Q: The target is a CRAL/TRIO N-terminal domain-containing protein from Rhizoclosmatium globosum: MTPDQQKRIDDLRAEVPSLISSLRNVTPEESQWLHQWASEERLTEFLEISEWDSWAASFKLKQTLQWRKEFGLQTKMTPAVRGLDYAC

The starting binder is a nanobody: QVQLVESGGGVVQAGGSLRLSCAASGSSFRIITMAWYRQAPGNVRRLVAAIFVSDGSTNYEDSVRGRFTISRDNAENTVSLQMNSLKPEDTAIYYCNVFYYDLDEGEGGESWGQGTQVTVSS

Predicted complex (target, then binder):
């Protein structure tokens, strides 16, 4: 990892809060989950597929955050239990 | 699968205008963004403009801001790029792009048009 590449990763990481807040109807739970999902490893992957173009990487990251917000919590139905000692 | 059909390219004088259009078709998908990319000879394909279907928000490359306008037809899966005040450096192959959620596969997908040439002569 070159110093220039590390700077681009750091700059993209700094954008993550604003990218997430720009999504419509994001709940606090979704925001926390999306922040955790956007690890340094994933940010690096977005830069790599964008040939290290920071603007293109930021755009692709926002696209992915949007669909993960809309569909990423659709797994199994959560059981109706006390909240409890059985997290979904 | 999402299929894309582009139209509207051609040759125009500097200062002129062109309108690109792209229609998306297929089944079992939800479009996340529609976008235009361009590739000049000897260069990589770069994002020009995009629109998010969820709220209509748009992104533009700095060099086209104020000159190009991306828009999406209402109830249609059609995106247009209105290109005004064209310059010779806008000469490129323009590609329509759709990023979508595939309802059958349960994952994201991406489709590209075949490209349309835009040539701006001085």
């Amino acid at each position: 990892m070159t110093p220039d590449q590390q700077k681009r990763i750091d700059d993209l990481r700094a954008e993550v809060p604003s990218l997430i807040s720009s999504l419509r109807n994001v709940t606090p739970e979704e925001s926390q989950w999306l922040h955790q999902w956007a690890s340094e490893e994933r940010l690096t992957e977005f830069l790599e597929i964008s040939e290290w173009d920071s603007w293109a990487a930021s755009f692709k990251l926002k696209q992915t955050l949007q669909w993960r917000k809309e569909f990423g919590l659709q797994t199994k139905m959560t059981p109706a239990v006390r909240g409890l000692d059985y997290a979904c | 699968q999402v299929q894309l059909v582009e139209s509207g390219g051609g040759v125009v004088q500097a200062g002129g205008s062109l309108r690109l259009s792209c229609a998306a078709s297929g089944s079992s998908f939800r479009i996340i963004t529609m976008a235009w990319y361009r590739q000049a000879p000897g260069n990589v394909r770069r994002l020009v403009a995009a629109i998010f279907v969820s709220d209509g928000s748009t992104n533009y490359e700095d060099s086209v801001r104020g000159r190009f306008t991306i828009s999406r037809d209402n109830a249609e899966n059609t995106v247009s790029l209105q290109m005004n005040s064209l310059k010779p450096e806008d000469t490129a192959i323009y590609y329509c792009n759709v990023f979508y959620y595939d309802l059958d596969e349960g994952e994201g997908g991406e489709s590209w048009g075949q490209g349309t040439q835009v040539t701006v002569s001085s």

How does it sit on the target?

A: Mostly against a helical face. Binder L47, A50 and F52 gather around target F59, and binder T33 hydrogen-bonds to target Q63. Binder I32, F99 and Y101 meet target W67. Numbering runs sequentially along each chain, without an antibody scheme. All structures and binding effects here are computed predictions, not laboratory measurements.

Q: In CDR2, binder S54 grazes target R24, Q66 and E70, and binder S57 grazes target K62. Does the S54T/S57R mutant improve binding?

A: No, it is predicted to be a large regression. No reliable pose emerges, so contacts cannot show which swap is responsible.

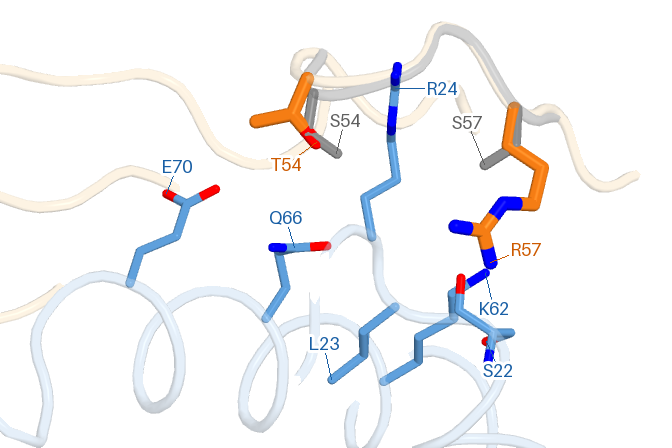
S54T/S57R near target R24, K62, Q66 and E70, with old side chains gray, new ones orange and target residues blue. The close-ups each come from a single predicted structure, whose polar contacts are dashed; only those that persist from model to model count as bonds in the text.

Q: Binder G108, in CDR3, brushes target W67. Does G108M leave the target bound more firmly than the starting baseline does?

A: No, far less firmly in the prediction, with no dependable placement. The loop may have trouble accommodating a long side chain here.

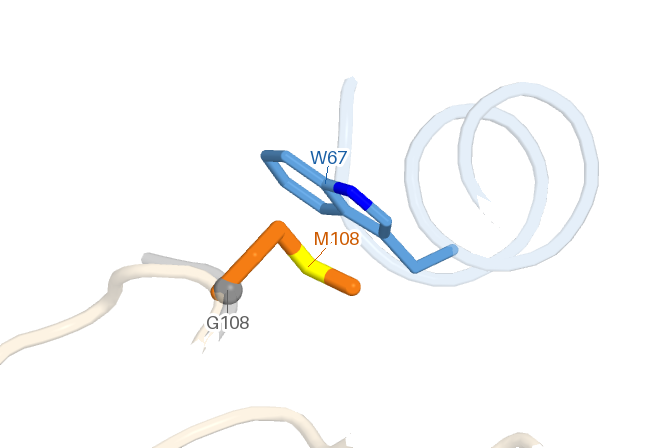
G108M beside target W67.

Q: Binder T33, in CDR1, rests on target F59 and Q63, hydrogen-bonding to the latter. Predict the outcome of T33Q for complex formation.

A: It is predicted to be strongly disfavored, and the pose becomes uncertain. Glutamine can also hydrogen-bond, but probably reaches too far for a spot that suits threonine.

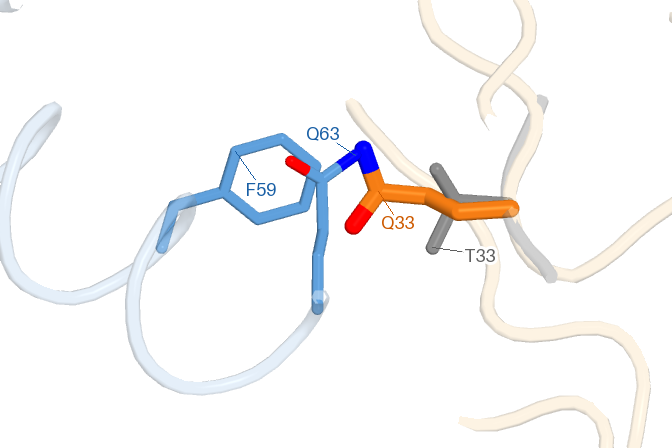
T33Q with target F59 and Q63.

Q: Would T33D/D55P/N59L make the binder better? Besides that threonine, it changes two CDR2 residues: D55, which skims target R24, and N59, which skims target W55 and F59.

A: Probably not; it looks far worse, with no convincing pose. Burying aspartate's charge or constraining the loop with proline could be costly, but the effects cannot be separated.

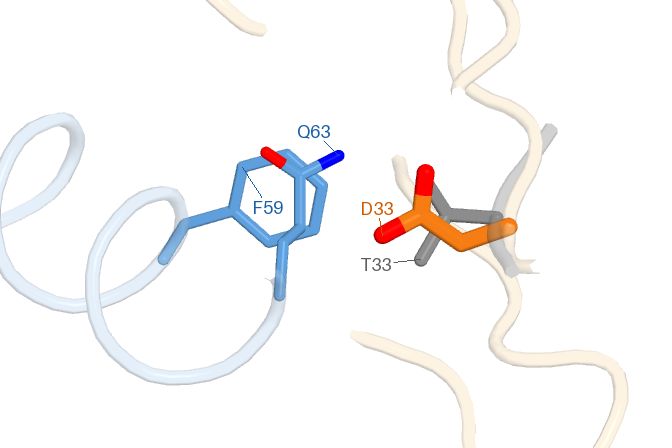
T33D with target F59 and Q63.

Q: Binder D55 only skims target R24, while Y101 in CDR3 lies against target W67 and F71. Real talk, is D55Q/Y101I bad news for binding?

A: No, good news: predicted binding rises, and this becomes the baseline. Binder Q55 leans on target R24 and hydrogen-bonds to target Q66. Binder I101 contacts target W67, E70 and F71, and binder R30 gains a salt bridge to target E70. Glutamine's longer reach and ability to donate hydrogen bonds may help, though this mutant isolates neither swap.

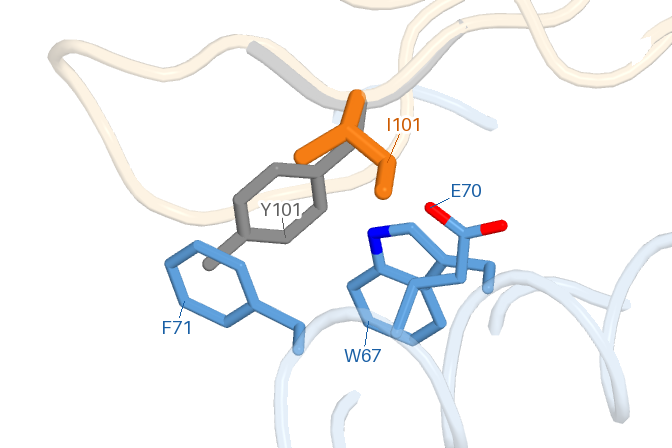
Y101I among target W67, E70 and F71.

Q: In CDR1, R30 holds that salt bridge and I32 sits against target Q66 and W67. Binder Y100 has no consistent target contact. What consequence does R30Q/I32V/Y100H have?

A: Modelled binding becomes weaker. Binder Q30 only grazes target E70, and binder V32 keeps target Q66 but loses W67. Those losses plausibly outweigh a new hydrogen bond from the backbone of binder G106 to target W67.

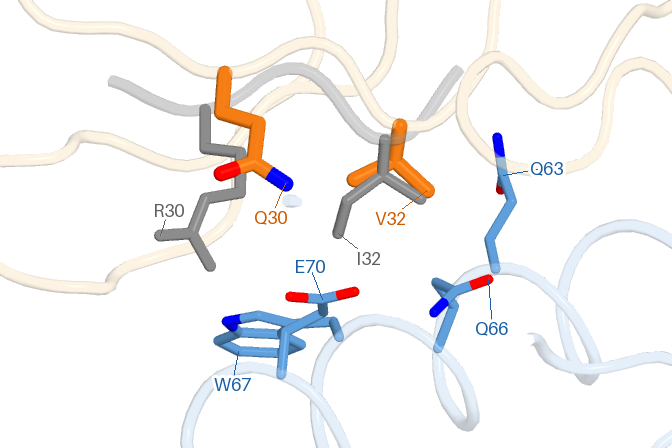
I32V and R30Q near target Q63, Q66, W67 and E70.

Q: Does I32F, enlarging the side chain against target Q66 and W67, represent an improvement?

A: No, a large predicted regression. The binder has no trustworthy pose, perhaps because a rigid aromatic ring cannot fit where isoleucine does.

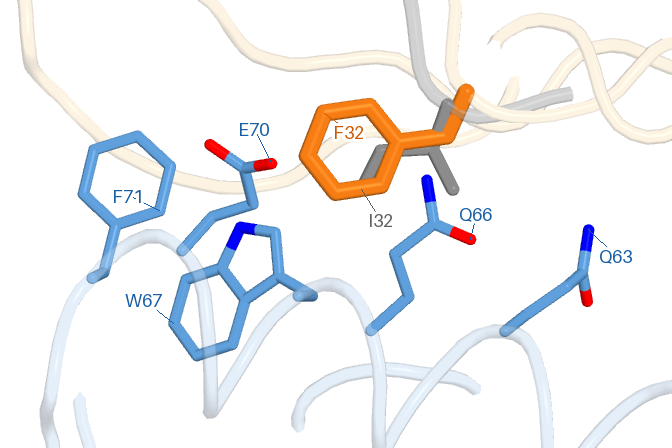
I32F near target Q66, W67 and F71.

Q: Binder R30 pairs with target E70, binder T33 meets target F59 and Q63, and F52 in CDR2 covers target F59, K62 and Q63. I'm curious whether R30K/T33R/F52A holds the target more firmly.

A: No, it is expected to hold far less firmly, and its placement is unresolved. Lysine preserves the charge, but arginine may crowd the interface while alanine removes a broad aromatic surface. No single swap can be blamed.

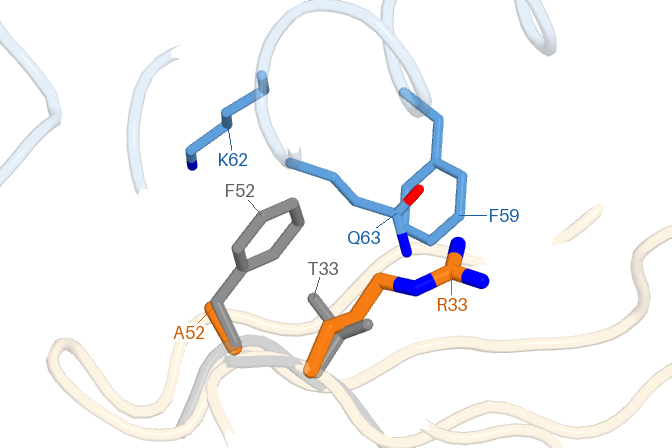
T33R and F52A with target F59, K62 and Q63.

Q: Binder G108 now lightly touches target W67 and Y86. What is predicted for complex formation with G108P?

A: It is predicted to be strongly disfavored, with no settled pose. Proline restricts the backbone, which may be awkward with the loop's present neighboring residues.

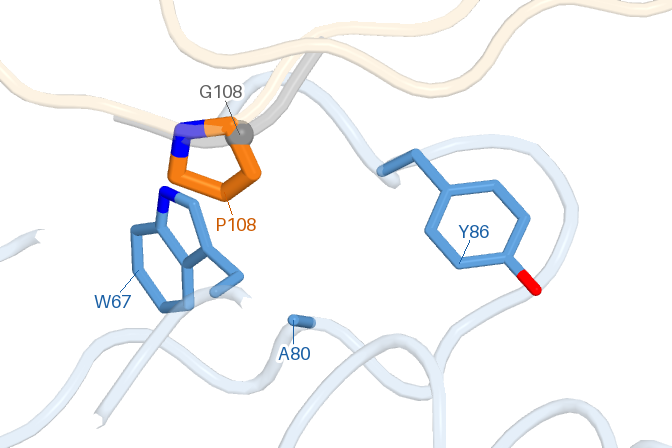
G108P near target W67, A80 and Y86.

Q: Next to that glycine, binder E107 also brushes target W67. Would E107M/G108M make the binder better?

A: Probably not; it looks much worse and lacks a reliable pose. Simply placing greasy side chains near the target's aromatic rings seems insufficient.

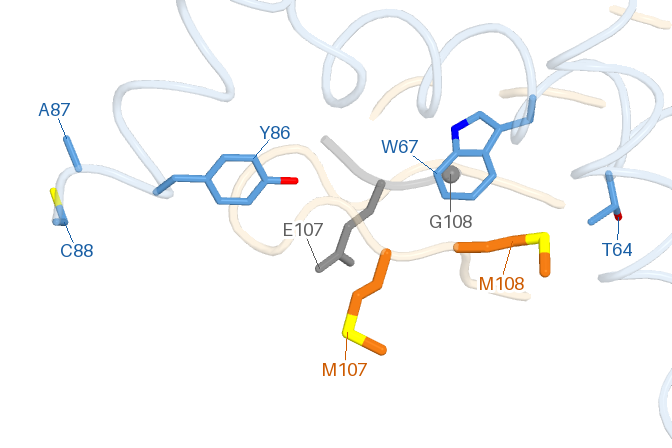
E107M/G108M near target T64, W67 and Y86.

Q: Back at binder I32, against target Q66 and W67: is I32Q bad news?

A: Yes, predicted binding suffers badly. Glutamine keeps both neighbors, but three contacts go elsewhere: binder T33 with target F59, binder I101 with target W67, and a hydrogen bond from binder S57 to target K62. Isoleucine's branched, nonpolar shape may help seat the wider interface.

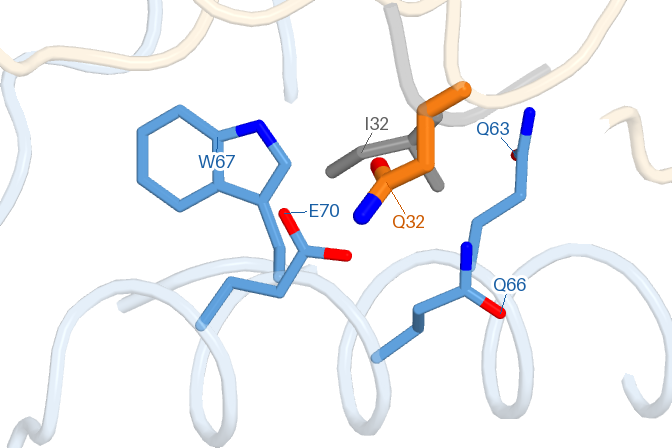
I32Q with target Q63, Q66, W67 and E70.

Q: In CDR3, G106 grazes target W67 and F71, binder G108 grazes target W67 and Y86, and binder G109 has no stable contact. What does G106S/G108P/G109A do to binding?

A: Computed binding becomes stronger, and these swaps join D55Q/Y101I in the baseline. Binder P108 rests on target W67, while binder S106 only skims target F71 and binder A109 still lacks a steady partner. Proline rings often sit well on tryptophan. Since G108P alone fares badly, replacing one or both nearby glycines may shape the loop so that proline fits.

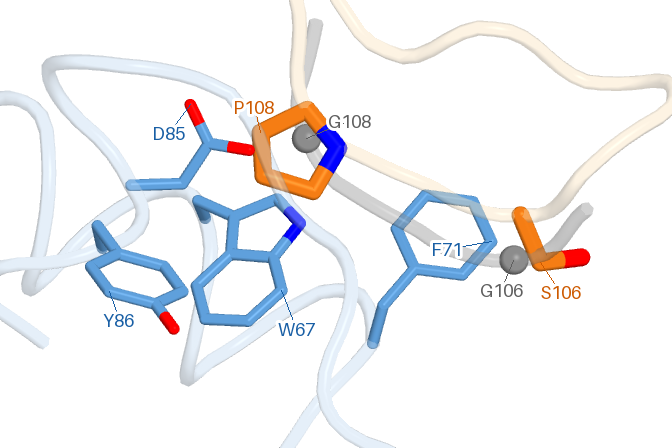
G108P and G106S near target W67, F71 and Y86.

Q: Binder S54 now has a backbone hydrogen bond to target R24, and binder Q55 bonds to target Q66 and the backbone of target S22. With binder P108 on target W67, is S54R/Q55D/P108H an improvement?

A: No, the prediction is a steep regression without a clear pose. Arginine could repel target R24, aspartate's side chain cannot donate glutamine's hydrogen bonds, and histidine lacks proline's constraint. Any of these might contribute.

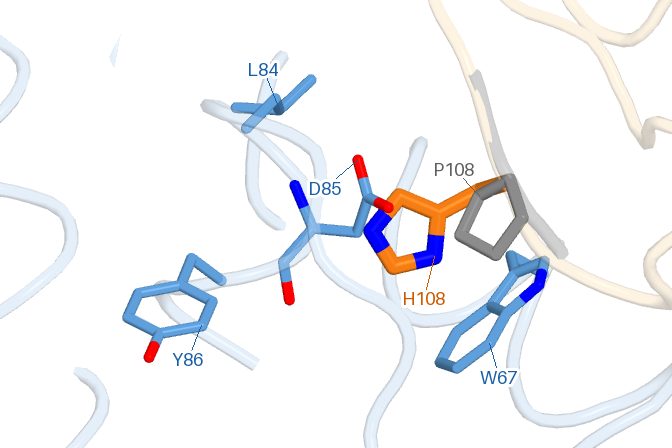
P108H near target W67, D85 and Y86.

Q: Does P108M alone, replacing the ring on target W67, leave the target more firmly bound?

A: No, much less firmly as modelled, and the placement is uncertain. Methionine is nonpolar too, so proline's compact shape or backbone geometry probably matters more than greasiness.

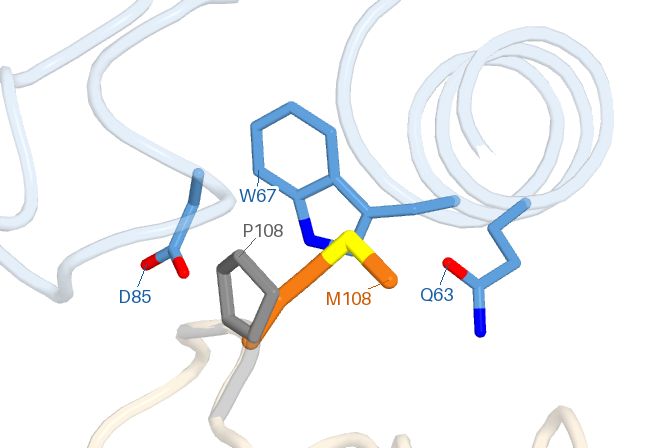
P108M near target Q63, W67 and D85.

Q: Binder S57 hydrogen-bonds to target K62. Predict how S57R affects complex formation.

A: It is predicted to be heavily disfavored. The arginine puts a positive charge near target K62, the pose shifts, and binder S54 loses its backbone bond to target R24. Repulsion and extra bulk are likely causes, and could also help explain the earlier S54T/S57R result.

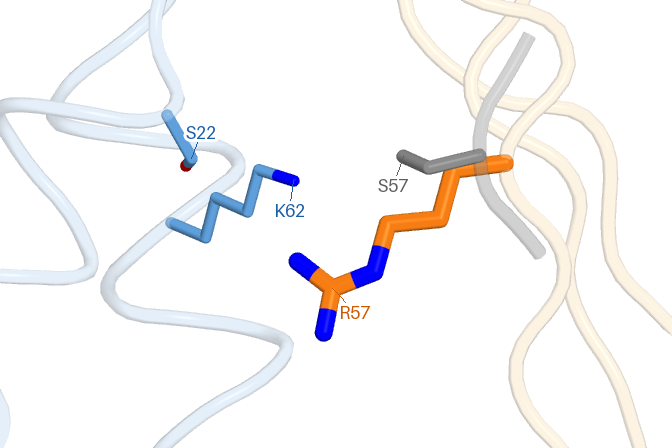
S57R with target S22 and K62.

Q: Binder I101 lies against target W67, E70 and F71. Would I101Y, restoring the original residue, make the binder better?

A: Probably, yes; it becomes the baseline. Tyrosine keeps all three contacts and adds a hydrogen bond to target E70, which isoleucine's side chain cannot make. Binder Q55 settles against target R24 again, although binder R30 loses its salt bridge and binder S54 its backbone bond. A ring tipped with a hydroxyl seems to suit this aromatic and acidic patch. That also suggests D55Q drives the earlier paired gain, though the loop differs now.

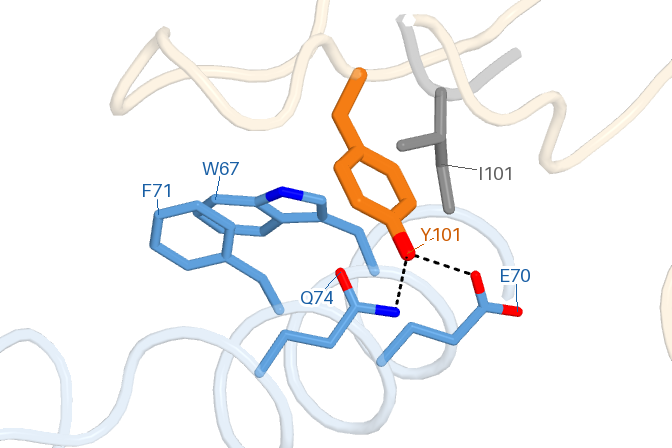
I101Y among target W67, E70, F71 and Q74.

Q: Binder S54 now grazes target Q66 and E70, binder Q55 engages target R24 and Q66, and binder S106 brushes target W67 and F71. Is S54R/Q55D/S106G bad news?

A: Yes, predicted binding suffers greatly, and no dependable pose remains. S54R/Q55D appears in both this mutant and an earlier poor one, making the pair suspect, but restoring glycine could also loosen CDR3.

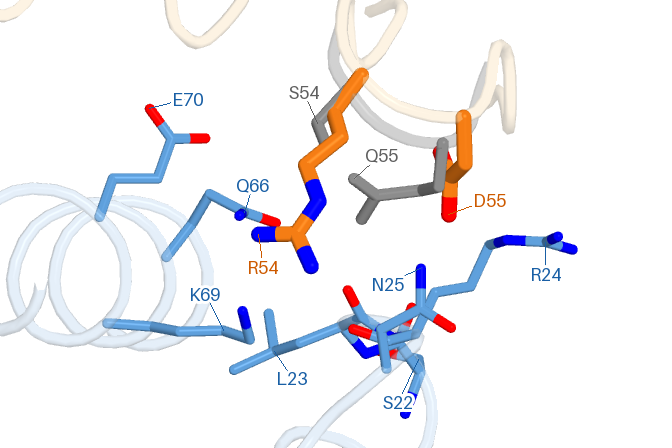
Q55D and S54R near target S22, R24, Q66 and E70.

Q: Which design comes out best overall?

A: The baseline reached with I101Y, which differs from the start by D55Q/G106S/G108P/G109A. It is predicted to bind far better than the start, with a confidently modelled interface.

Its sequence is: QVQLVESGGGVVQAGGSLRLSCAASGSSFRIITMAWYRQAPGNVRRLVAAIFVSQGSTNYEDSVRGRFTISRDNAENTVSLQMNSLKPEDTAIYYCNVFYYDLDESEPAESWGQGTQVTVSS

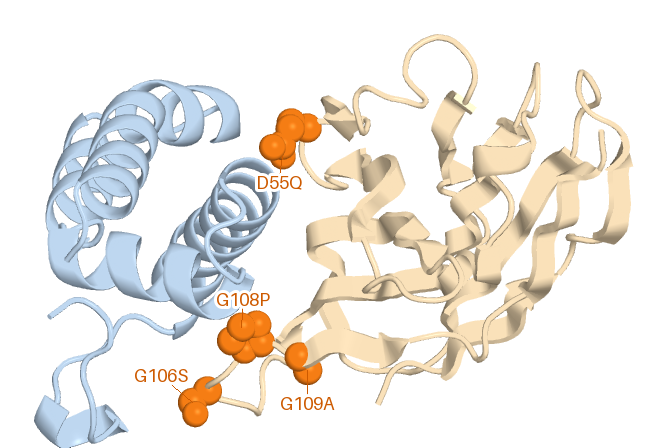
The final complex, with the target pale blue, the binder pale orange and side chains that differ from the start as orange spheres.

Q: What does this target want from a binder?

A: The predictions favor close-fitting cover for its aromatic residues, supported by uncharged hydrogen-bonding groups. Binder L47, A50 and F52 surround target F59, binder L47 and E61 meet target W55, and binder F99 meets target Q63. Around target W67, they favor a branched nonpolar residue at binder position 32, tyrosine at 101, and proline at 108 accompanied by S106 and A109. The preferred polar links are short binder T33 to target Q63, small binder S57 to target K62, and longer binder Q55 to target Q66.

They argue against longer or charged residues at binder position 33, aromatic or polar replacements at 32, positive charge facing target K62, and methionine at 108. Even proline there is disfavored when the nearby glycines are left in place.